The target is a lipid/polyisoprenoid-binding YceI-like domain-containing protein from Halomonadaceae.

Target sequence: MKKQGWAALMIAGLLPLSVHASSIEGTLEGETYEWFVLNGGQDSSAAYVETGEQMDITIMGFIDPDSRDAREALSMHLRIEDGELVDAQVIQLISSAATPPFYTSEGGSVDVSISHFEQQGRLLHIAGHIQGSMALQNSMDAVQDPDEEIMINVHFDVEAYRAEF

Starting nanobody binder: QVQLQESGGGLVQAGGSLRLSCAGSGRTLGDYDNAWFRQAPGKEREFVSSISAWSILNVYRDSVKGRFTIARDNAANAVYLQMNSLKPEDTAVYYCAASRVSTGKSYWGQGTQVTVSS

Co-folded model of the target and the binder:
């Protein structure tokens, strides 16, 4: 079969896209963003802990799919009890230090909905949507600033592994 | 293989504070998800708090949220549990655990006793 990719390669060369599929995508203040869950070697930046009927899912999405750089990363925690989502926390990081200032749902209001939830062995495939506001927190001890909010509207589709304790 | 050793337990009056430490050796704790569990006499071991190798959002059992804080110090290769506003129902042996998500293996310390008197 002839390789028709020569013309496609030249066209694709105008779009220096990452080879990784994004795990989280959508908008912050109307600007488009993509984040990637990292699975470098033996580790994953999406995991869950399961205790009886309670499940706690932590997801860290990185802007650069090839780096553990926390600059502009998106962190979330979801709590499932008796098959229902009962709590969610979201932080949009700003700097590589992964400390304030950052935006947090703690001072805002986010709605999270789950559109897919499938567990096979240690693997959890979870997808959903986050929409709402996050407030700026300027320092570790500061109260969130309600006048400094950003709007988030993102879809996530991730695979998380059970942490065995 | 990581080895874990807890310290900092003891007897404290209700309303007091304690700081538990979990020292890691053999491997870097920052490469693991780290957790604290506790077990009171006659009860099953229960989850207290965890800190992810990757995420900054720490997880807490509802009954300790706002009173306990988990932290990791990579330079000291240690994980801490700061326990404030202690109550008699917090009395238990506290265990440090480390887990590597990719392998599904977990490692446990020997435990440290916390006793909160009224």
């Amino acid at each position: 079969m002839k390789k028709q990719g020569w013309a496609a390669l030249m066209i694709a060369g105008l779009l220096p896209l990452s080879v990784h599929a994004s795990s989280i995508e959508g908008t912050l203040e109307g600007e488009t963003y993509e984040w990637f869950v990292l699975n470098g070697g033996q580790d994953s930046s999406a995991a869950y802990v399961e205790t009886g009927e309670q499940m706690d899912i932590t997801i860290m999405g990185f802007i650069d799919p090839d780096s553990r750089d926390a600059r502009e990363a998106l962190s979330m925690h979801l709590r499932i009890e008796d098959g229902e989502l009962v709590d969610a926390q979201v932080i949009q990081l700003i700097s590589s230090a992964a400390t304030p200032p950052f935006y947090t749902s703690e001072g805002g209001s986010v709605d999270v909905s789950i559109s897919h939830f499938e567990q096979q062995g240690r693997l959890l495939h979870i997808a959903g949507h986050i929409q709402g506001s996050m407030a700026l927190q300027n320092s570790m001890d500061a109260v969130q600033d309600p006048d400094e909010e950003i709007m988030i509207n993102v879809h996530f589709d991730v695979e998380a592994y059970r942490a065995e304790f | 293989q990581v080895q874990l050793q807890e310290s900092g337990g003891g007897l404290v009056q209700a309303g007091g504070s304690l700081r538990l430490s979990c020292a890691g050796s053999g491997r870097t704790l920052g490469d693991y998800d780290n957790a604290w569990f506790r077990q009171a006499p006659g009860k099953e071991r229960e989850f207290v708090s965890s800190i992810s190798a990757w995420s900054i959002l720490n997880v807490y059992r509802d009954s300790v949220k706002g009173r306990f804080t988990i932290a990791r110090d990579n330079a000291a290769n240690a994980v801490y549990l700061q326990m404030n506003s202690l109550k008699p129902e917090d009395t238990a042996v506290y265990y440090c655990a480390a887990s590597r998500v990719s392998t599904g293996k977990s490692y446990w310390g020997q435990g440290t006793q916390v006793t909160v008197s009224s």

Every structure and binding outcome described here is computed rather than measured.

## Step 1

Is the G30W, D33Y, A53E, S99H variant a poorer binder than the starting nanobody, the current lead? Yes, it is predicted to be poorer. Binder S99 hydrogen-bonds to the backbone of target E164 and rests against target F165, a fit histidine may disturb. The variant cannot be placed reliably, so the cause is uncertain.

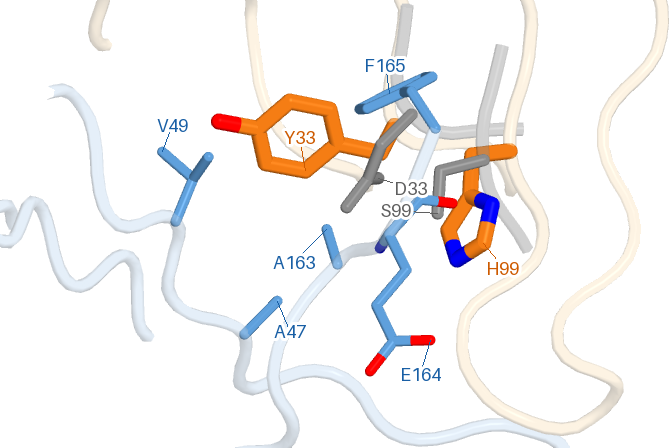
S99H and D33Y near target A47, E164 and F165, with old side chains gray, new ones orange and target residues blue. Only one of the repeated predictions is pictured each time, with dashes for its possible hydrogen bonds; a bond that most other predictions lack is treated as absent in the text.

## Step 2

Do S99N and S106L hurt or help binding? They are predicted to hurt badly. Both binder serines lie against F165, the target's last residue. Larger side chains might crowd its ring, though no dependable structure emerges to confirm this.

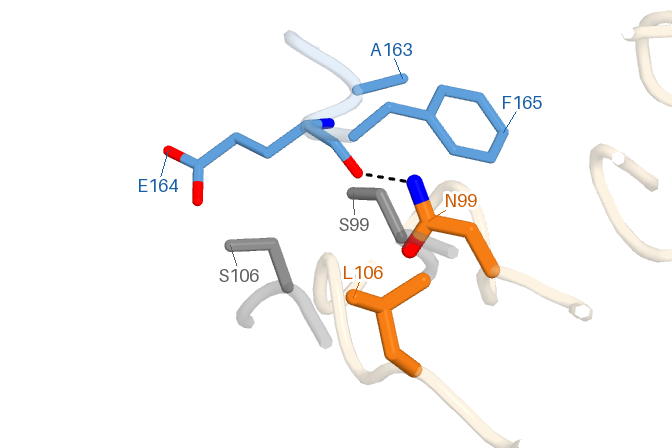
S99N and S106L beside target A163, E164 and F165.

## Step 3

In what direction, if any, would A97Y and G104D move binding? Sharply downward, by prediction. Binder A97 touches target F165, while G104 only grazes target R122 and E164. The new arrangement is unresolved, but tyrosine may not fit where a methyl group does.

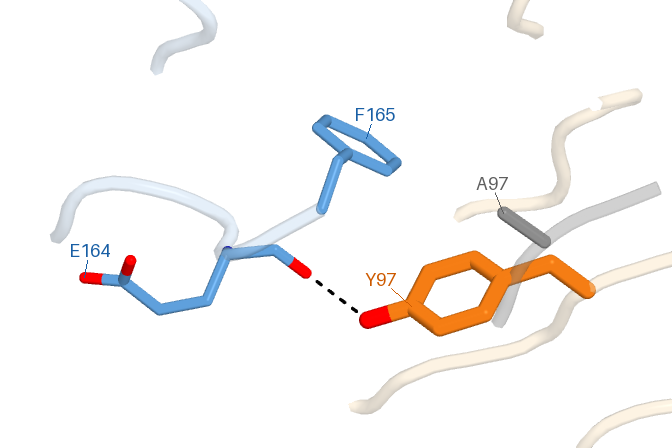
A97Y beside target E164 and F165.

## Step 4

If S102L and S106F were the only differences from the current lead, would binding remain the same? No, it is expected to fall steeply. Binder S102 hydrogen-bonds to the backbone of target Q42, and S106 meets target F165. Both substitutions trade a hydroxyl for hydrophobic bulk, whose placement remains unclear.

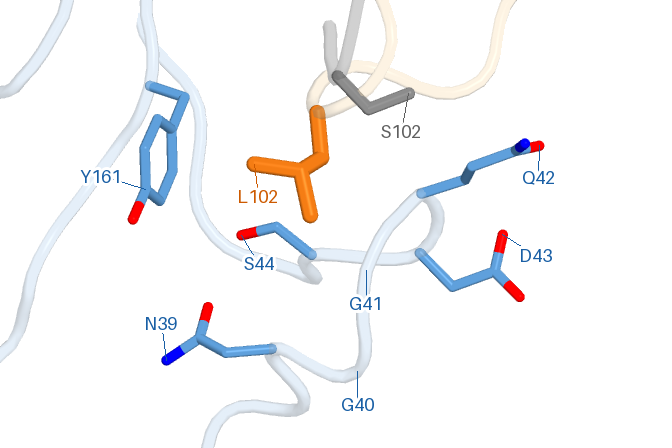
S102L near target G41, Q42 and D43.

## Step 5

Is the L57R, S99V, R100Y, S102D variant a poorer binder than the current lead? Yes, far poorer in the prediction, with no convincing complex. Binder L57 nestles among target S75, M76, H77, Q89 and I91, where arginine could be costly to bury. Valine also lacks the hydroxyl that binder S99 offers target E164.

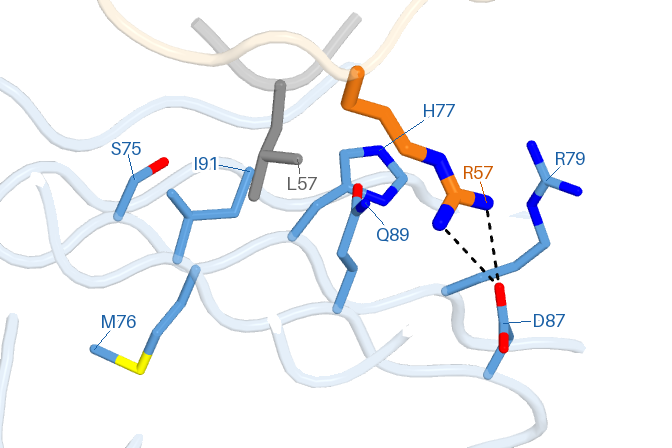
L57R among target S75, H77, Q89 and I91.

## Step 6

Do V101N and S102F hurt or help? They hurt predicted binding. Binder N101 keeps the backbone hydrogen bond to target R122 but loses touch with target A163. Binder F102 leans on target Y161 and gives up the hydrogen bonds to target Q42. Either loss could matter.

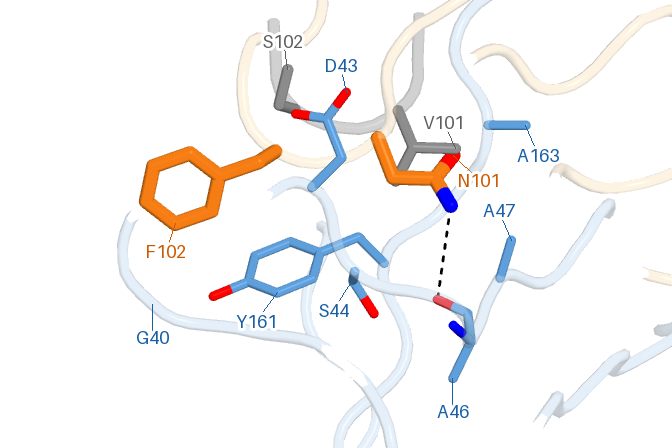
V101N and S102F near target A47, Y161 and A163.

## Step 7

Which way, if any, would T103I and S106P move binding? Downward, as modelled. Binder position 103 loses only glancing contact with target Q42 and R122, and P106 still meets target F165. These contacts do not explain the decline.

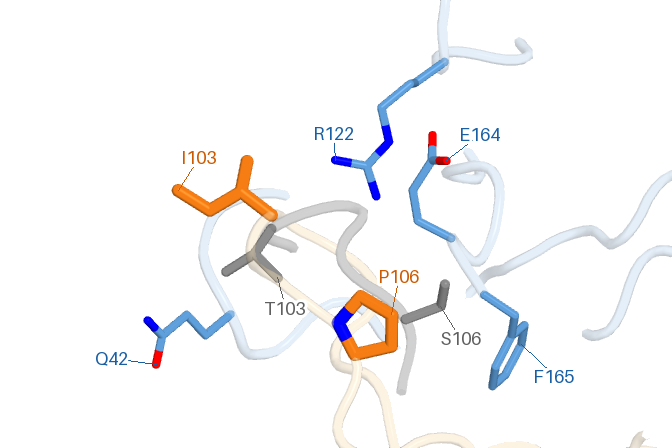
S106P and T103I with target Q42, R122 and F165.

## Step 8

With only D33G, V59H, A97K and S106M changed, would binding stay the same? No, computed binding drops greatly. Binder V59 touches target D56, while A97 and S106 border target F165. Long replacements may overfill the space around that ring, although the variant finds no trustworthy placement.

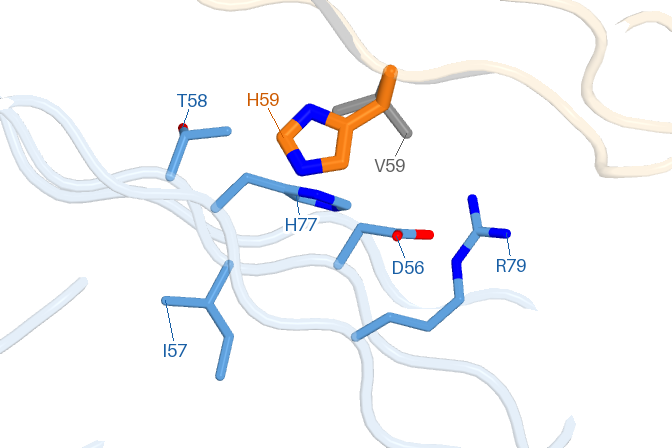
V59H near target D56, T58 and R79, with the variant laid onto the earlier design's pose.

## Step 9

Is the G30A, A53K variant a poorer binder than the current lead? No, it is predicted to be far better and becomes the current lead. Neither original residue steadily touches the target, and A30 still does not, but binder K53 forms a salt bridge with target D43. This charge pairing probably drives the gain, though it is not tested alone. Binder W54 meanwhile stops pressing against target S44.

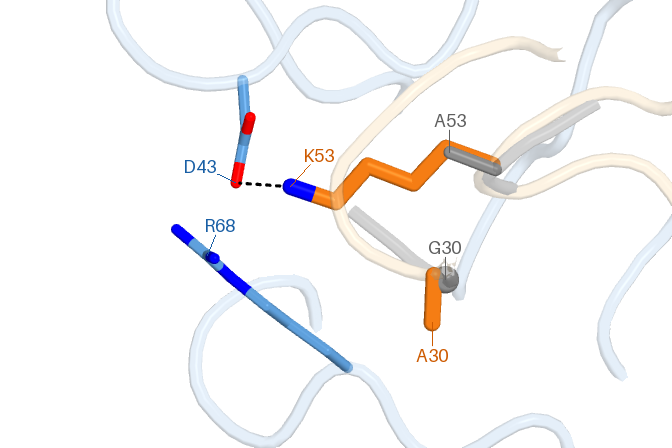
A53K and G30A, shown with target D43 and R68.

## Step 10

Do S55D, S99G, V101Y and G104M hurt or help? They severely hurt modelled binding, leaving the complex undefined. Binder S55 hydrogen-bonds to target S75, and S99 to target E164, so both bonds are at risk. Tyrosine may also be too large for valine's place against target Y161 and A163.

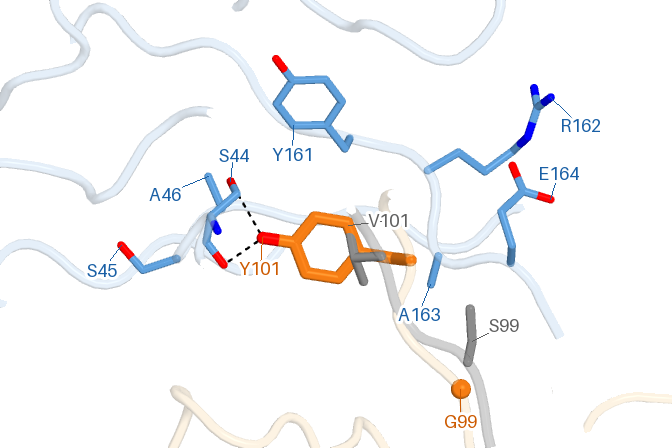
V101Y and S99G near target Y161, A163 and E164.

## Step 11

In what direction, if any, would L57K, V59L, V101L and K105Y move binding? Far downward, the prediction says. Like arginine earlier, lysine at binder position 57 brings charge to a leucine site beside target I91. That is a plausible cause, but without a reliable structure or separate tests, no substitution can be singled out.

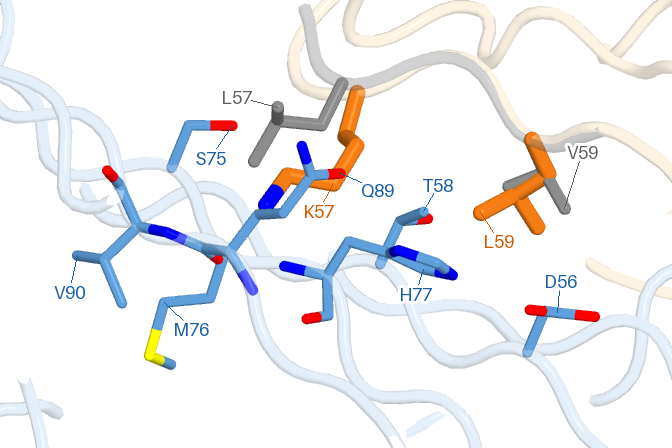
L57K and V59L near target D56, H77 and Q89, with the variant overlaid on the earlier design's pose.

## Step 12

If only A35M, I56L, S102T and T103G differed, would binding remain the same? No, a large decrease is predicted. Binder A35 adjoins target F165, where methionine may lack room, and I56 lies on target I91 and L93, where leucine's different branching could alter the fit. The new contacts cannot be established.

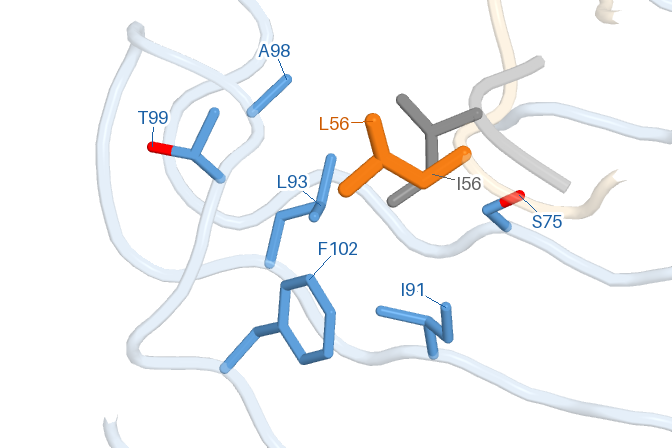
I56L near target I91, L93 and A98.

## Step 13

Is the S52P, W54Y, I56V, S102Y variant a poorer binder than the current lead? No, it is computed to be better, and all four substitutions carry forward. Binder Y54 keeps an aromatic ring against target L38, M60 and F62, and hydrogen-bonds to target D43 and R68 instead of the S44 backbone. Tyrosine's ring and hydroxyl seem suited to this partly greasy, partly charged patch.

Binder P52 settles onto target T58, V56 adds target A98 to its neighbours, and Y102 reaches target D43. Any of these may contribute, despite binder K53 now sitting near the similarly charged target R68.

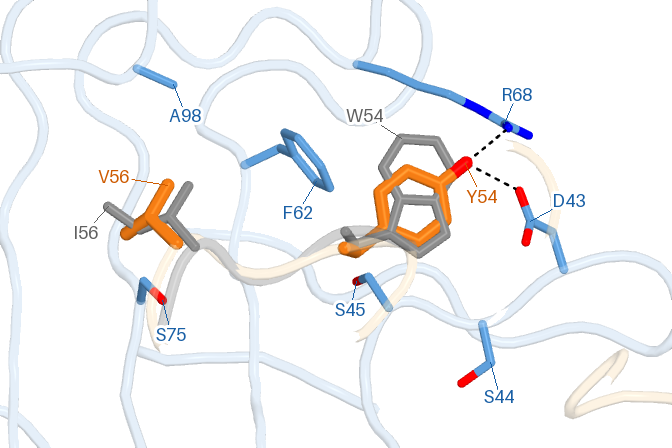
W54Y and I56V with target D43, F62, R68 and A98.

## Step 14

Do K53H and G104H hurt or help? They are expected to hurt greatly. Histidine, shorter than lysine and mostly neutral, loses the salt bridge to target D43, and binder V101 slips off target A163. New contacts from binder H104 and T103 to target R122 apparently cannot compensate, which supports a role for the lysine.

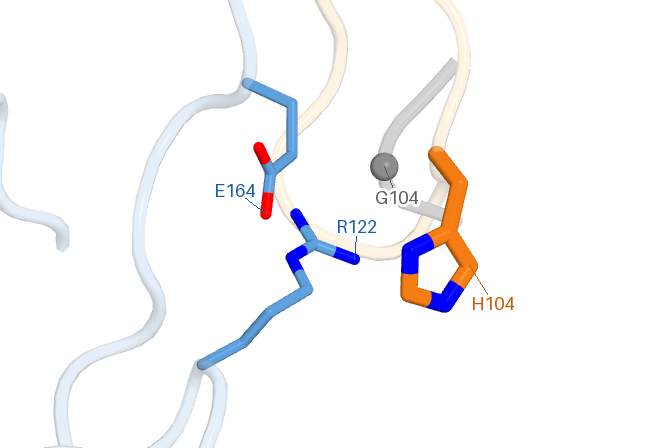
G104H beside target R122 and E164.

## Step 15

Which way, if any, would V59A and S99L move binding? Steeply downward, as computed. Binder L99 touches target A163, E164 and F165 but cannot supply serine's hydrogen bond. Binder A59 no longer reaches target D56, F47 parts from target V49 and T51, and L57 from target M76, suggesting a wider loosening.

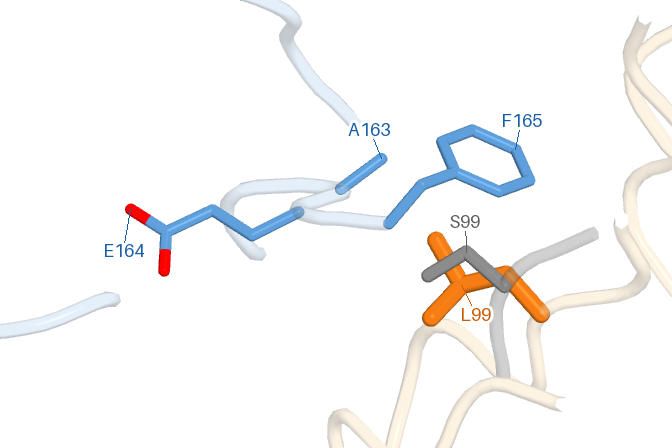
S99L against target A163, E164 and F165.

## Step 16

Would binding stay the same with just P52A, Y54G, S99Y and Y102N? No, it is predicted to weaken drastically, and no clear binding mode appears. Glycine removes the ring and hydroxyl that engage target F62, D43 and R68, while tyrosine at binder position 99 may crowd target F165.

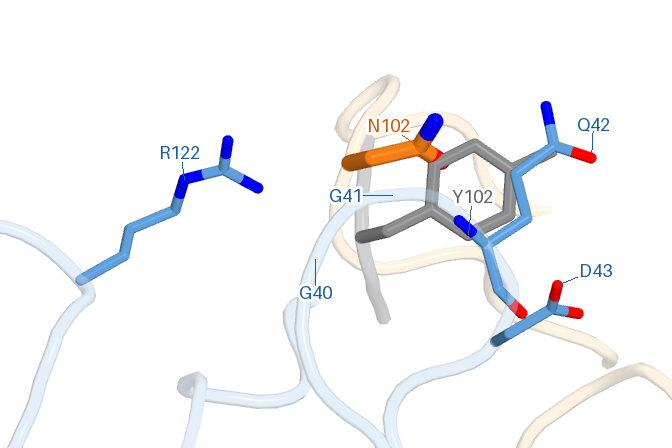
Y102N near target G41, Q42 and D43.

## Step 17

Is the S55G, V101L variant a poorer binder than the current lead? No, it is predicted to be better and takes over as the current lead. Binder position 55 only skims the target before and after. Binder L101 keeps valine's contacts with target A47, R122, Y161 and A163, perhaps filling the space more fully.

Elsewhere, binder D33 and S99 now meet target A163, Y54 rests on target R68, and K53 is no longer close to that arginine. Neither substitution can take sole credit.

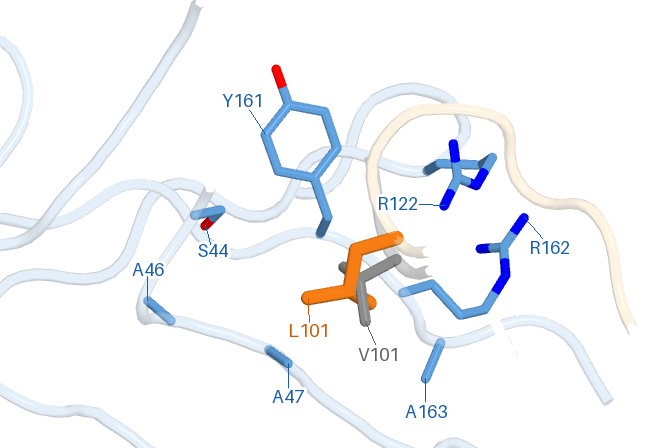
V101L among target A47, R122, Y161 and A163.

## Step 18

Do P52S, V56P, A97M and L101Y hurt or help? They hurt predicted binding heavily. Proline lacks an amide hydrogen and could break binder V56's backbone bond to target S75, while methionine and tyrosine may overfill the sites by target F165 and Y161. With no credible complex, these remain inferences.

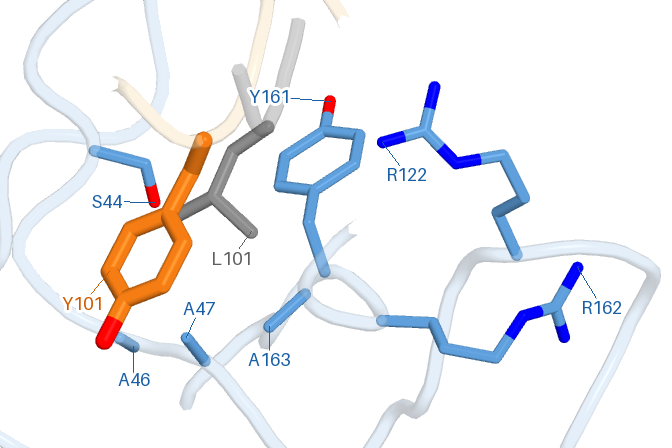
L101Y near target A47, Y161 and A163.

## The resulting design

The best design comes from step 17. It carries G30A, S52P, A53K, W54Y, S55G, I56V, V101L and S102Y, and is predicted to bind far better than the starting nanobody, with a confidently modelled interface.

Its sequence: QVQLQESGGGLVQAGGSLRLSCAGSGRTLADYDNAWFRQAPGKEREFVSSIPKYGVLNVYRDSVKGRFTIARDNAANAVYLQMNSLKPEDTAVYYCAASRLYTGKSYWGQGTQVTVSS

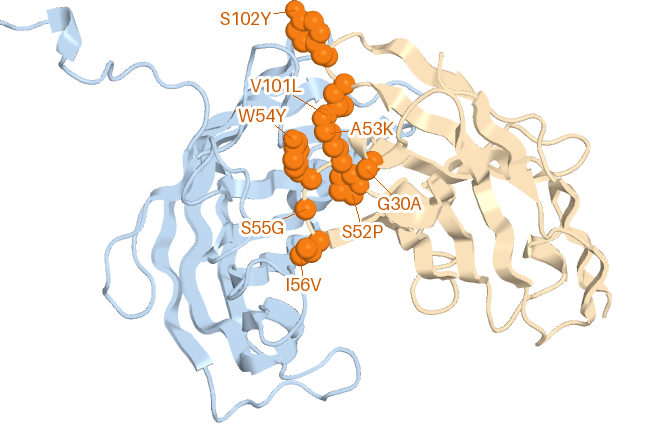
The whole complex, with the target pale blue, the binder pale orange and side chains that differ from the start as orange spheres.

What does this target want from a binder? In CDR2, the predictions favor lysine at 53 opposite target D43, tyrosine at 54 for the mixed patch around target F62 and R68, and aliphatic residues at 56 and 57 near target I91. In CDR3, they favor serine at 99 for the backbone of target E164 and a medium hydrophobic residue at 101 against target Y161 and A163, and they accept tyrosine at 102 beside target Q42.

Target F165 is cradled by the binder's small A35, A97, S99 and S106 and aromatic F37 and W108. The predictions argue against enlarging those small residues, placing positive charge at 57 or putting tyrosine at 101, although each preference is inferred from substitutions made in combination.